The target is a carrier domain-containing protein from Pseudomonadota, possibly a single domain of it: MGAADFDQTEDVVRAVLVEVLALDADRAAGFTADTGLFGSLPELDSMAVAGLLTALEDRLDIIIDDDEVDGEMLESFGALVAFVERKLAAK

The starting design was a 71-residue minibinder: PSKEELVRRVRELKEEVMREGYPTVKAALAFNAFKDAGPGISEDRLEKIIAFLEDLRERNRRRAAAEALAQ

Computed backbone of the complex, before any changes:
Amino acid sequence: MGAADFDQTEDVVRAVLVEVLALDADRAAGFTADTGLFGSLPELDSMAVAGLLTALEDRLDIIIDDDEVDGEMLESFGALVAFVERKLAAK
Amino acid sequence: PSKEELVRRVRELKEEVMREGYPTVKAALAFNAFKDAGPGISEDRLEKIIAFLEDLRERNRRRAAAEALAQ
């Protein structure tokens, strides 16, 4: 149950990143928890971050507040997935 | 619309979203993208930023209306 929930969240976050950043799906399929995002993935500039947050809110029916957005949540794919898991748990 | 009109629209929308409030981080990020691109920014890029800010303003207005109704 828990492992399947993480897989579903990971898949959704991956799909959102592909959609927002227009990434090659094969490239995104290779993302791991350690894959760098903001500052490491050139496609993820500040406008793309704004779009990413909006897309996550829409896809997952969550609200991301100003004080929840920090560099650590955007540092890596794993960090972003963990953030989204926490938001979903708090719904 | 001319490029000058698009630039003015970005600035107006950013001010409106920031004045109307919360949340504001996404407006700040979109405006940073506008500033970082500089005077060579394409009209296509400007139109995308405008569309994003207009959508954000509408979302924020809907949320504010829902909160007022719940009181």

The site centered on a largely nonpolar helical patch of the target, including Ser46, Met47, Val49, Ala50 and Leu53, bordered by the acidic Asp45, Glu57, Asp58, Asp65 and Asp66. The binder met it with its second and third helices. All structures and binding outcomes here were computed with a model rather than measured.

The first trial combined P23Q and T24K, and the predicted effect on binding was favorable. At the start of binder helix 2, Lys24 gave up threonine's side-chain hydrogen bond to target Asp66 but kept the backbone one. In the preceding loop, Gln23 grazed target Glu57 as well as Asp66, and elsewhere binder Phe52 gained contact with target Gly51. A positive charge may suit this acidic edge, though neither substitution was tested alone. Both were carried forward.

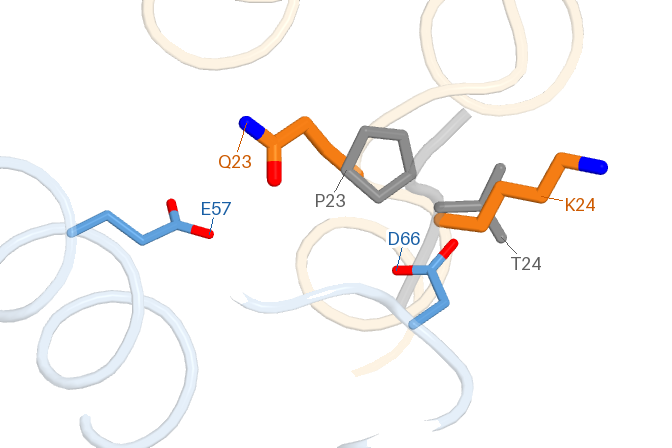
T24K and P23Q beside target Glu57 and Asp66, with old side chains in gray, new ones in orange and target residues in blue. Only one of the repeated predictions is pictured each time, with dashes for its possible hydrogen bonds; a bond that most other predictions lack is treated as absent in the text.

With Q23E and R59Y, the modelled interaction suffered badly. Binder Arg59, on helix 3, had rested against target Thr54 and formed a salt bridge with Asp58. The variant could not be placed reliably, but removing a positive charge and adding a negative one plausibly made a poor match for an acidic surface.

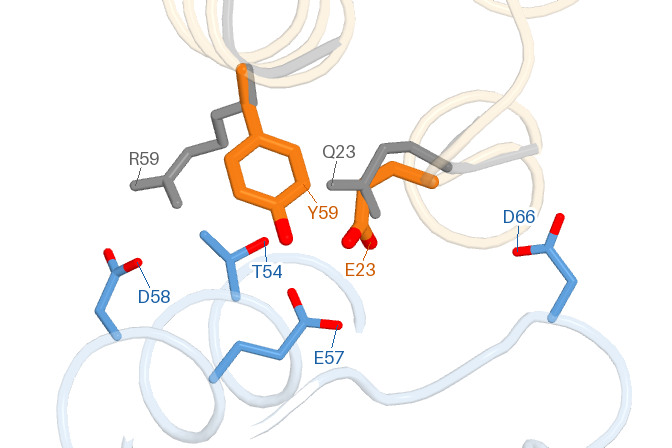
R59Y and Q23E laid onto the earlier design's pose, with target Thr54, Glu57, Asp58 and Asp66.

The K24Y and K26I substitutions severely compromised predicted affinity. Binder Lys26 had done two jobs, lying along target Ala50, Leu53 and Thr54 while its charged tip paired with Glu57. Isoleucine offers hydrocarbon but no charge, and tyrosine removed another positive charge at position 24. Those losses may explain why no dependable complex emerged.

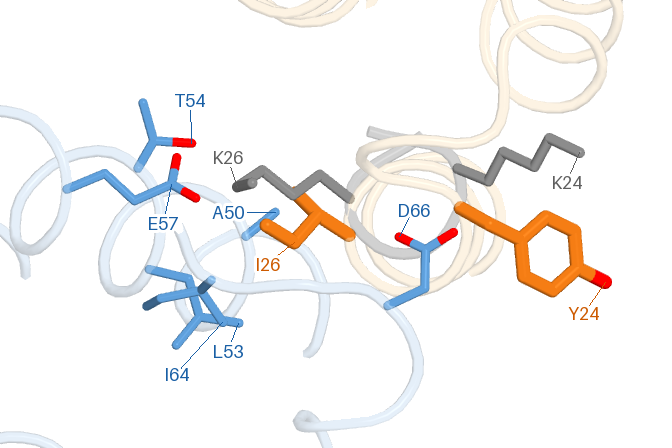
K26I and K24Y among target Ala50, Leu53, Thr54, Glu57 and Asp66.

Grafting K26R and F52V onto the best design so far greatly loosened its predicted grip and left the binding geometry uncertain. On binder helix 3, Phe52 had covered target Met47, Ala50 and Gly51, a span probably beyond valine's reach. Arginine preserved the charge at position 26, although its broader tip may have fitted less well.

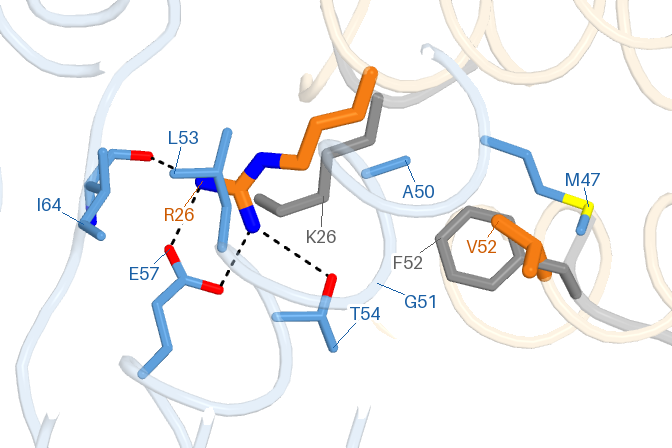
K26R and F52V with target Met47, Ala50, Gly51, Leu53 and Glu57.

Next came L29A with I49F, and the computed effect was strongly unfavorable. Binder Leu29, on helix 2, had nestled against target Ser46, Val49 and Ala50, while Ile49 on helix 3 touched target Met47. Alanine may have left a hollow, or phenylalanine may have crowded the methionine, but there was no trustworthy structure to check.

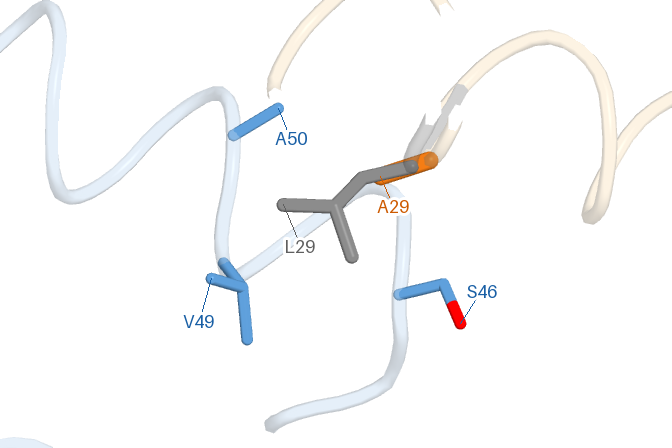
L29A opposite target Ser46, Val49 and Ala50.

The predicted interaction between the target and the L29F, F52Q variant suffered. Binder Phe29 reached target Phe38 and still touched Ser46 and Val49, but lost the Ala50 contact and the backbone hydrogen bond to Ser46. Binder Gln52 stayed against target Met47 and Ala50 and hydrogen-bonded to the Met47 backbone, while losing Gly51. Elsewhere, binder Lys26 gained a hydrogen bond to the backbone of target Ile64, and binder Arg63 a salt bridge to target Asp65. The new polar contacts apparently did not compensate for the altered nonpolar fit.

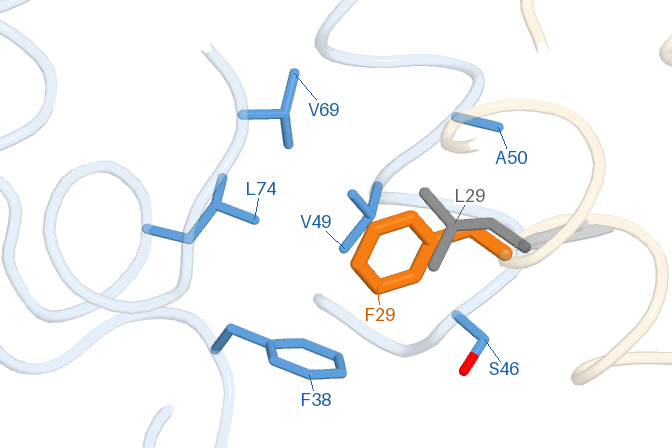
L29F with target Phe38, Ser46, Val49, Ala50, Val69 and Leu74.

Together, K48L and L56P sharply reduced expected affinity. Binder Lys48 and Leu56 had only brushed target Met47 and Thr54, respectively, so lost contacts hardly explain why the variant found no clear binding position. Proline lacks the backbone hydrogen that a helix relies on, and it may have disrupted helix 3.

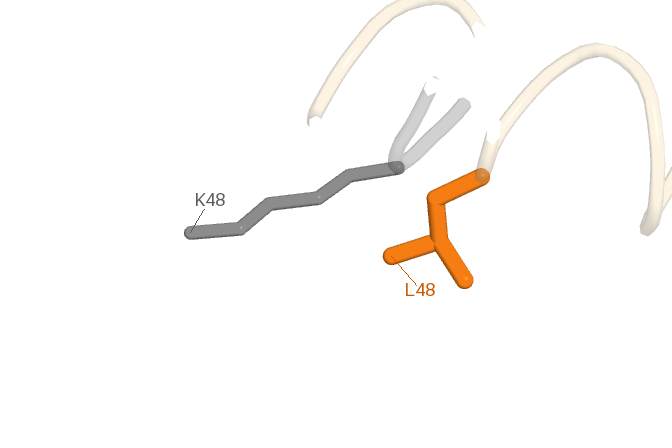
K48L laid onto the earlier design's pose, with no target residue near enough to draw.

Adding L29R and A30K to the best design so far made its modelled hold much weaker. Leucine's fit against target Ser46, Val49 and Ala50, and alanine's light touch on Met47, gave way to an unresolved arrangement. Long, charged side chains are costly to bury, and these probably faced the nonpolar center of the site more than its acidic border.

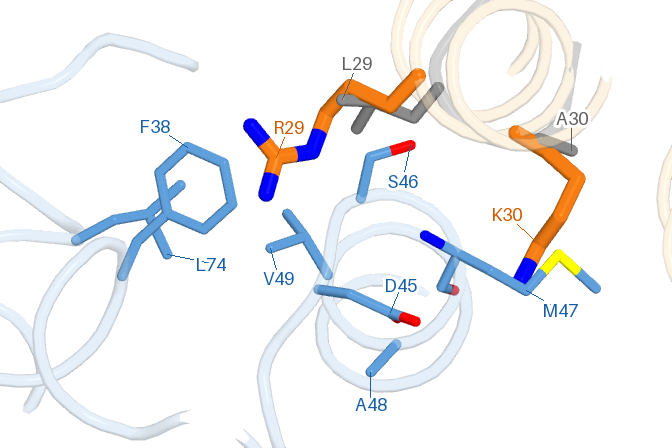
L29R and A30K laid onto the earlier design's pose, near target Phe38, Asp45, Ser46, Met47 and Val49.

For Q23S with D55R, the predicted effect was unfavorable. Binder Ser23 kept a faint contact with target Asp66 but no longer reached Glu57. On helix 3, Asp55 had skimmed target Thr54, whereas Arg55 found no consistent partner. Binder Arg59 even gained a salt bridge to target Glu57, so the contacts do not readily explain the decline. Extra positive charge was evidently no guarantee of improvement.

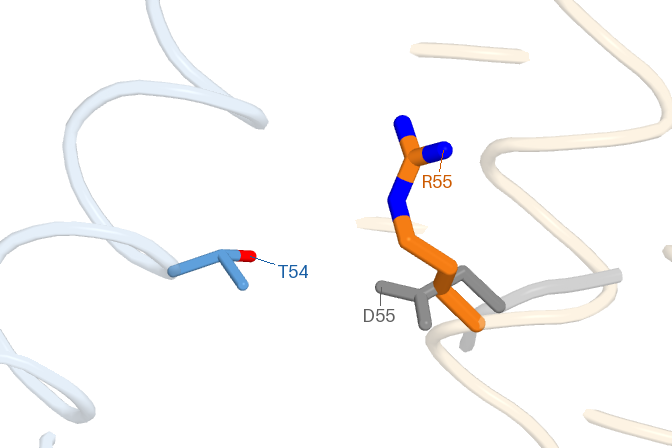
D55R near target Thr54.

When V25G was paired with K26R, the computed interaction suffered heavily, with no convincing bound structure. Binder Val25 had leaned on target Asp66 and Val69 and made a backbone hydrogen bond to Asp66. Glycine removes the side chain and may fray the start of helix 2. K26R had now appeared in two poor variants, but each time its companion could have been responsible.

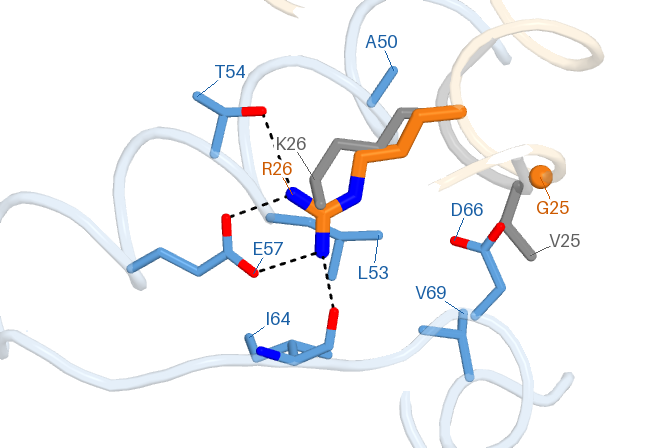
K26R and V25G with target Ala50, Leu53, Glu57, Asp66 and Val69.

The K26Y and L29Q substitutions cut predicted affinity steeply. Tyrosine could not reproduce the salt bridge from binder Lys26 to target Glu57, and glutamine put a polar amide where leucine had met target Val49 and Ala50. Either mismatch could account for the lack of a well-defined complex.

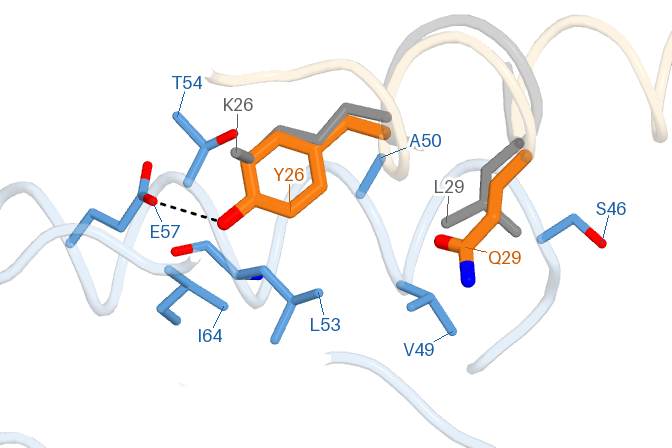
K26Y and L29Q facing target Ser46, Val49, Ala50, Leu53 and Glu57.

Putting K26Q and L29S into the best design so far drastically loosened its expected grip. The new contacts could not be assigned, but glutamine has much of lysine's length without the charge to complement target Glu57. Serine was probably too small and polar to cover target Val49 and Ala50.

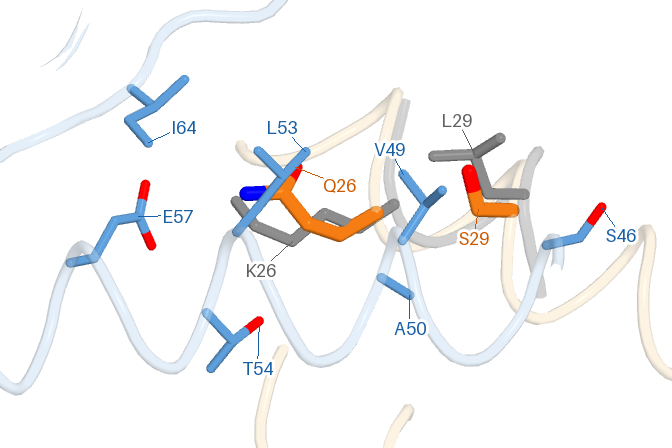
K26Q and L29S facing target Ser46, Val49, Ala50, Leu53 and Glu57.

The next trial introduced Q23N and K48E, and the predicted effect was strongly favorable. Local contacts offered little explanation: binder Asn23 still grazed target Glu57 and Asp66, and Glu48, like the lysine before it, only brushed target Met47. Elsewhere, binder Arg45 regained a contact with target Met47 seen in the starting design, and binder Arg63 formed a salt bridge with target Asp65. Helix 3 may have settled better against the site, though the credit cannot be divided between the substitutions. Both were kept.

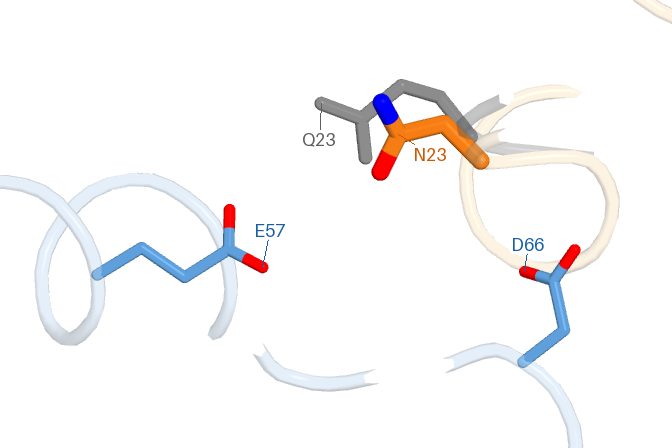
Q23N beside target Glu57 and Asp66.

With E20Q and N32Q added to that design, the modelled interaction benefited. On binder helix 2, Asn32 had scarcely reached target Ser46, while Gln32, one methylene longer, packed against it. Binder Lys26 also recovered its contact with target Thr54. Position 20, on helix 1, made no lasting target contact before or after, although removing its negative charge may have eased repulsion from the acidic target. This pair joined the best design so far.

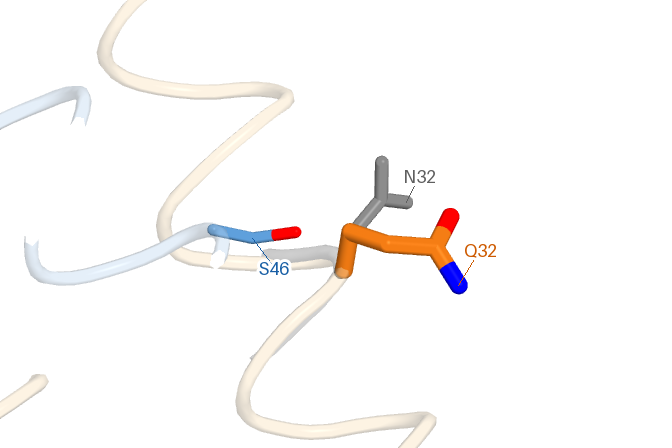
N32Q next to target Ser46.

The V25H and K26S substitutions greatly compromised computed affinity, leaving no reliable placement. Serine lacks the reach and charge that binder Lys26 had brought to target Leu53, Thr54 and Glu57. Histidine, larger and more polar than valine, may also have fitted poorly against target Asp66 and Val69.

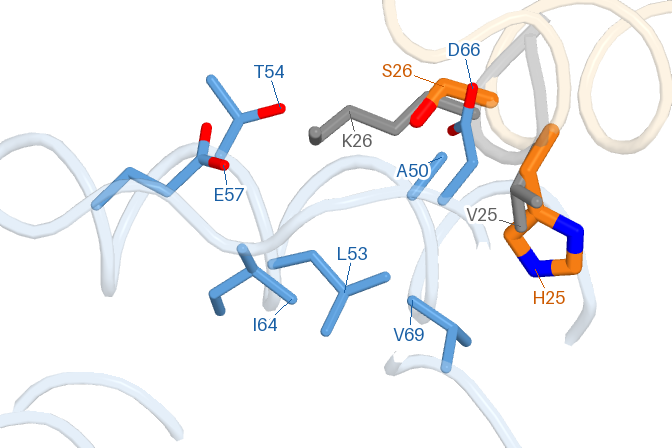
V25H and K26S laid onto the earlier design's pose, with target Leu53, Thr54, Glu57, Asp66 and Val69.

Grafting L29D and R63M onto the best design so far left its predicted grip far weaker and its orientation in doubt. Aspartate brought a negative charge to the position that had covered target Val49 and Ala50, while methionine could not maintain the salt bridge from binder Arg63 to target Asp65. Both the center and the edge of the interface may have paid a price.

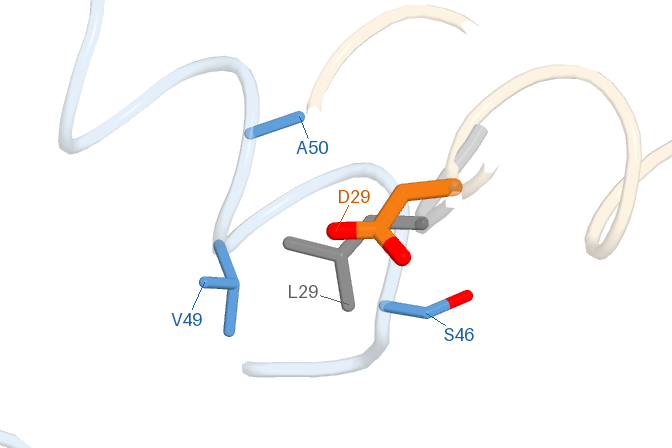
L29D opposite target Ser46, Val49 and Ala50.

The best design overall carried E20Q, P23N, T24K, N32Q and K48E relative to the start, and was predicted to bind far better, with a confidently modelled interface: PSKEELVRRVRELKEEVMRQGYNKVKAALAFQAFKDAGPGISEDRLEEIIAFLEDLRERNRRRAAAEALAQ

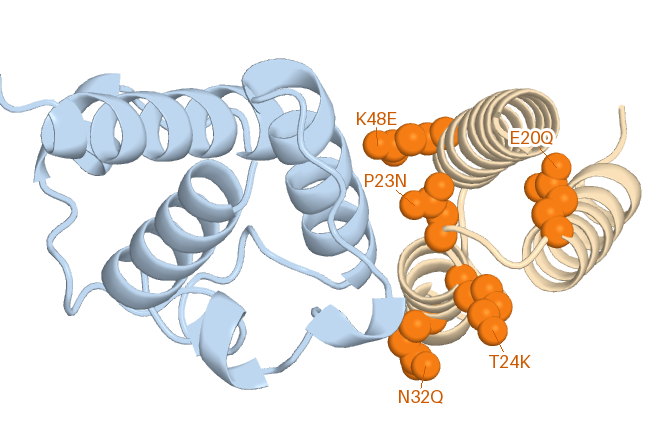
The whole final complex, with the target in pale blue, the binder in pale orange and side chains that differ from the start as orange spheres.

For this target, the predictions favor a nonpolar center with well-placed positive charges around it. On binder helix 2, that means a compact hydrophobic Val25 against target Val69, backbone hydrogen bonds from positions 24 and 25 to target Asp66, and Leu29 over target Ser46, Val49 and Ala50. Binder Lys26 supplies both a hydrocarbon stem for target Leu53 and Thr54 and a charge for Glu57. Binder Ala33, Ile49 and the aromatic Phe52 gather around target Met47, while Arg45, Arg59 and Arg63 on helix 3 pair with target Asp45, Asp58 and Asp65, respectively.

The predicted gains came in pairs of substitutions around that core, leaving the binder with Gln20, Asn23, Lys24, Gln32 and Glu48. Every variant that replaced binder Val25, Lys26, Leu29 or Phe52 fared worse, although none isolated a single change. With that caveat, the predictions favor preserving those side chains and the salt-bridging arginines, avoiding small, polar, charged or aromatic replacements for Leu29, and keeping proline out of helix 3.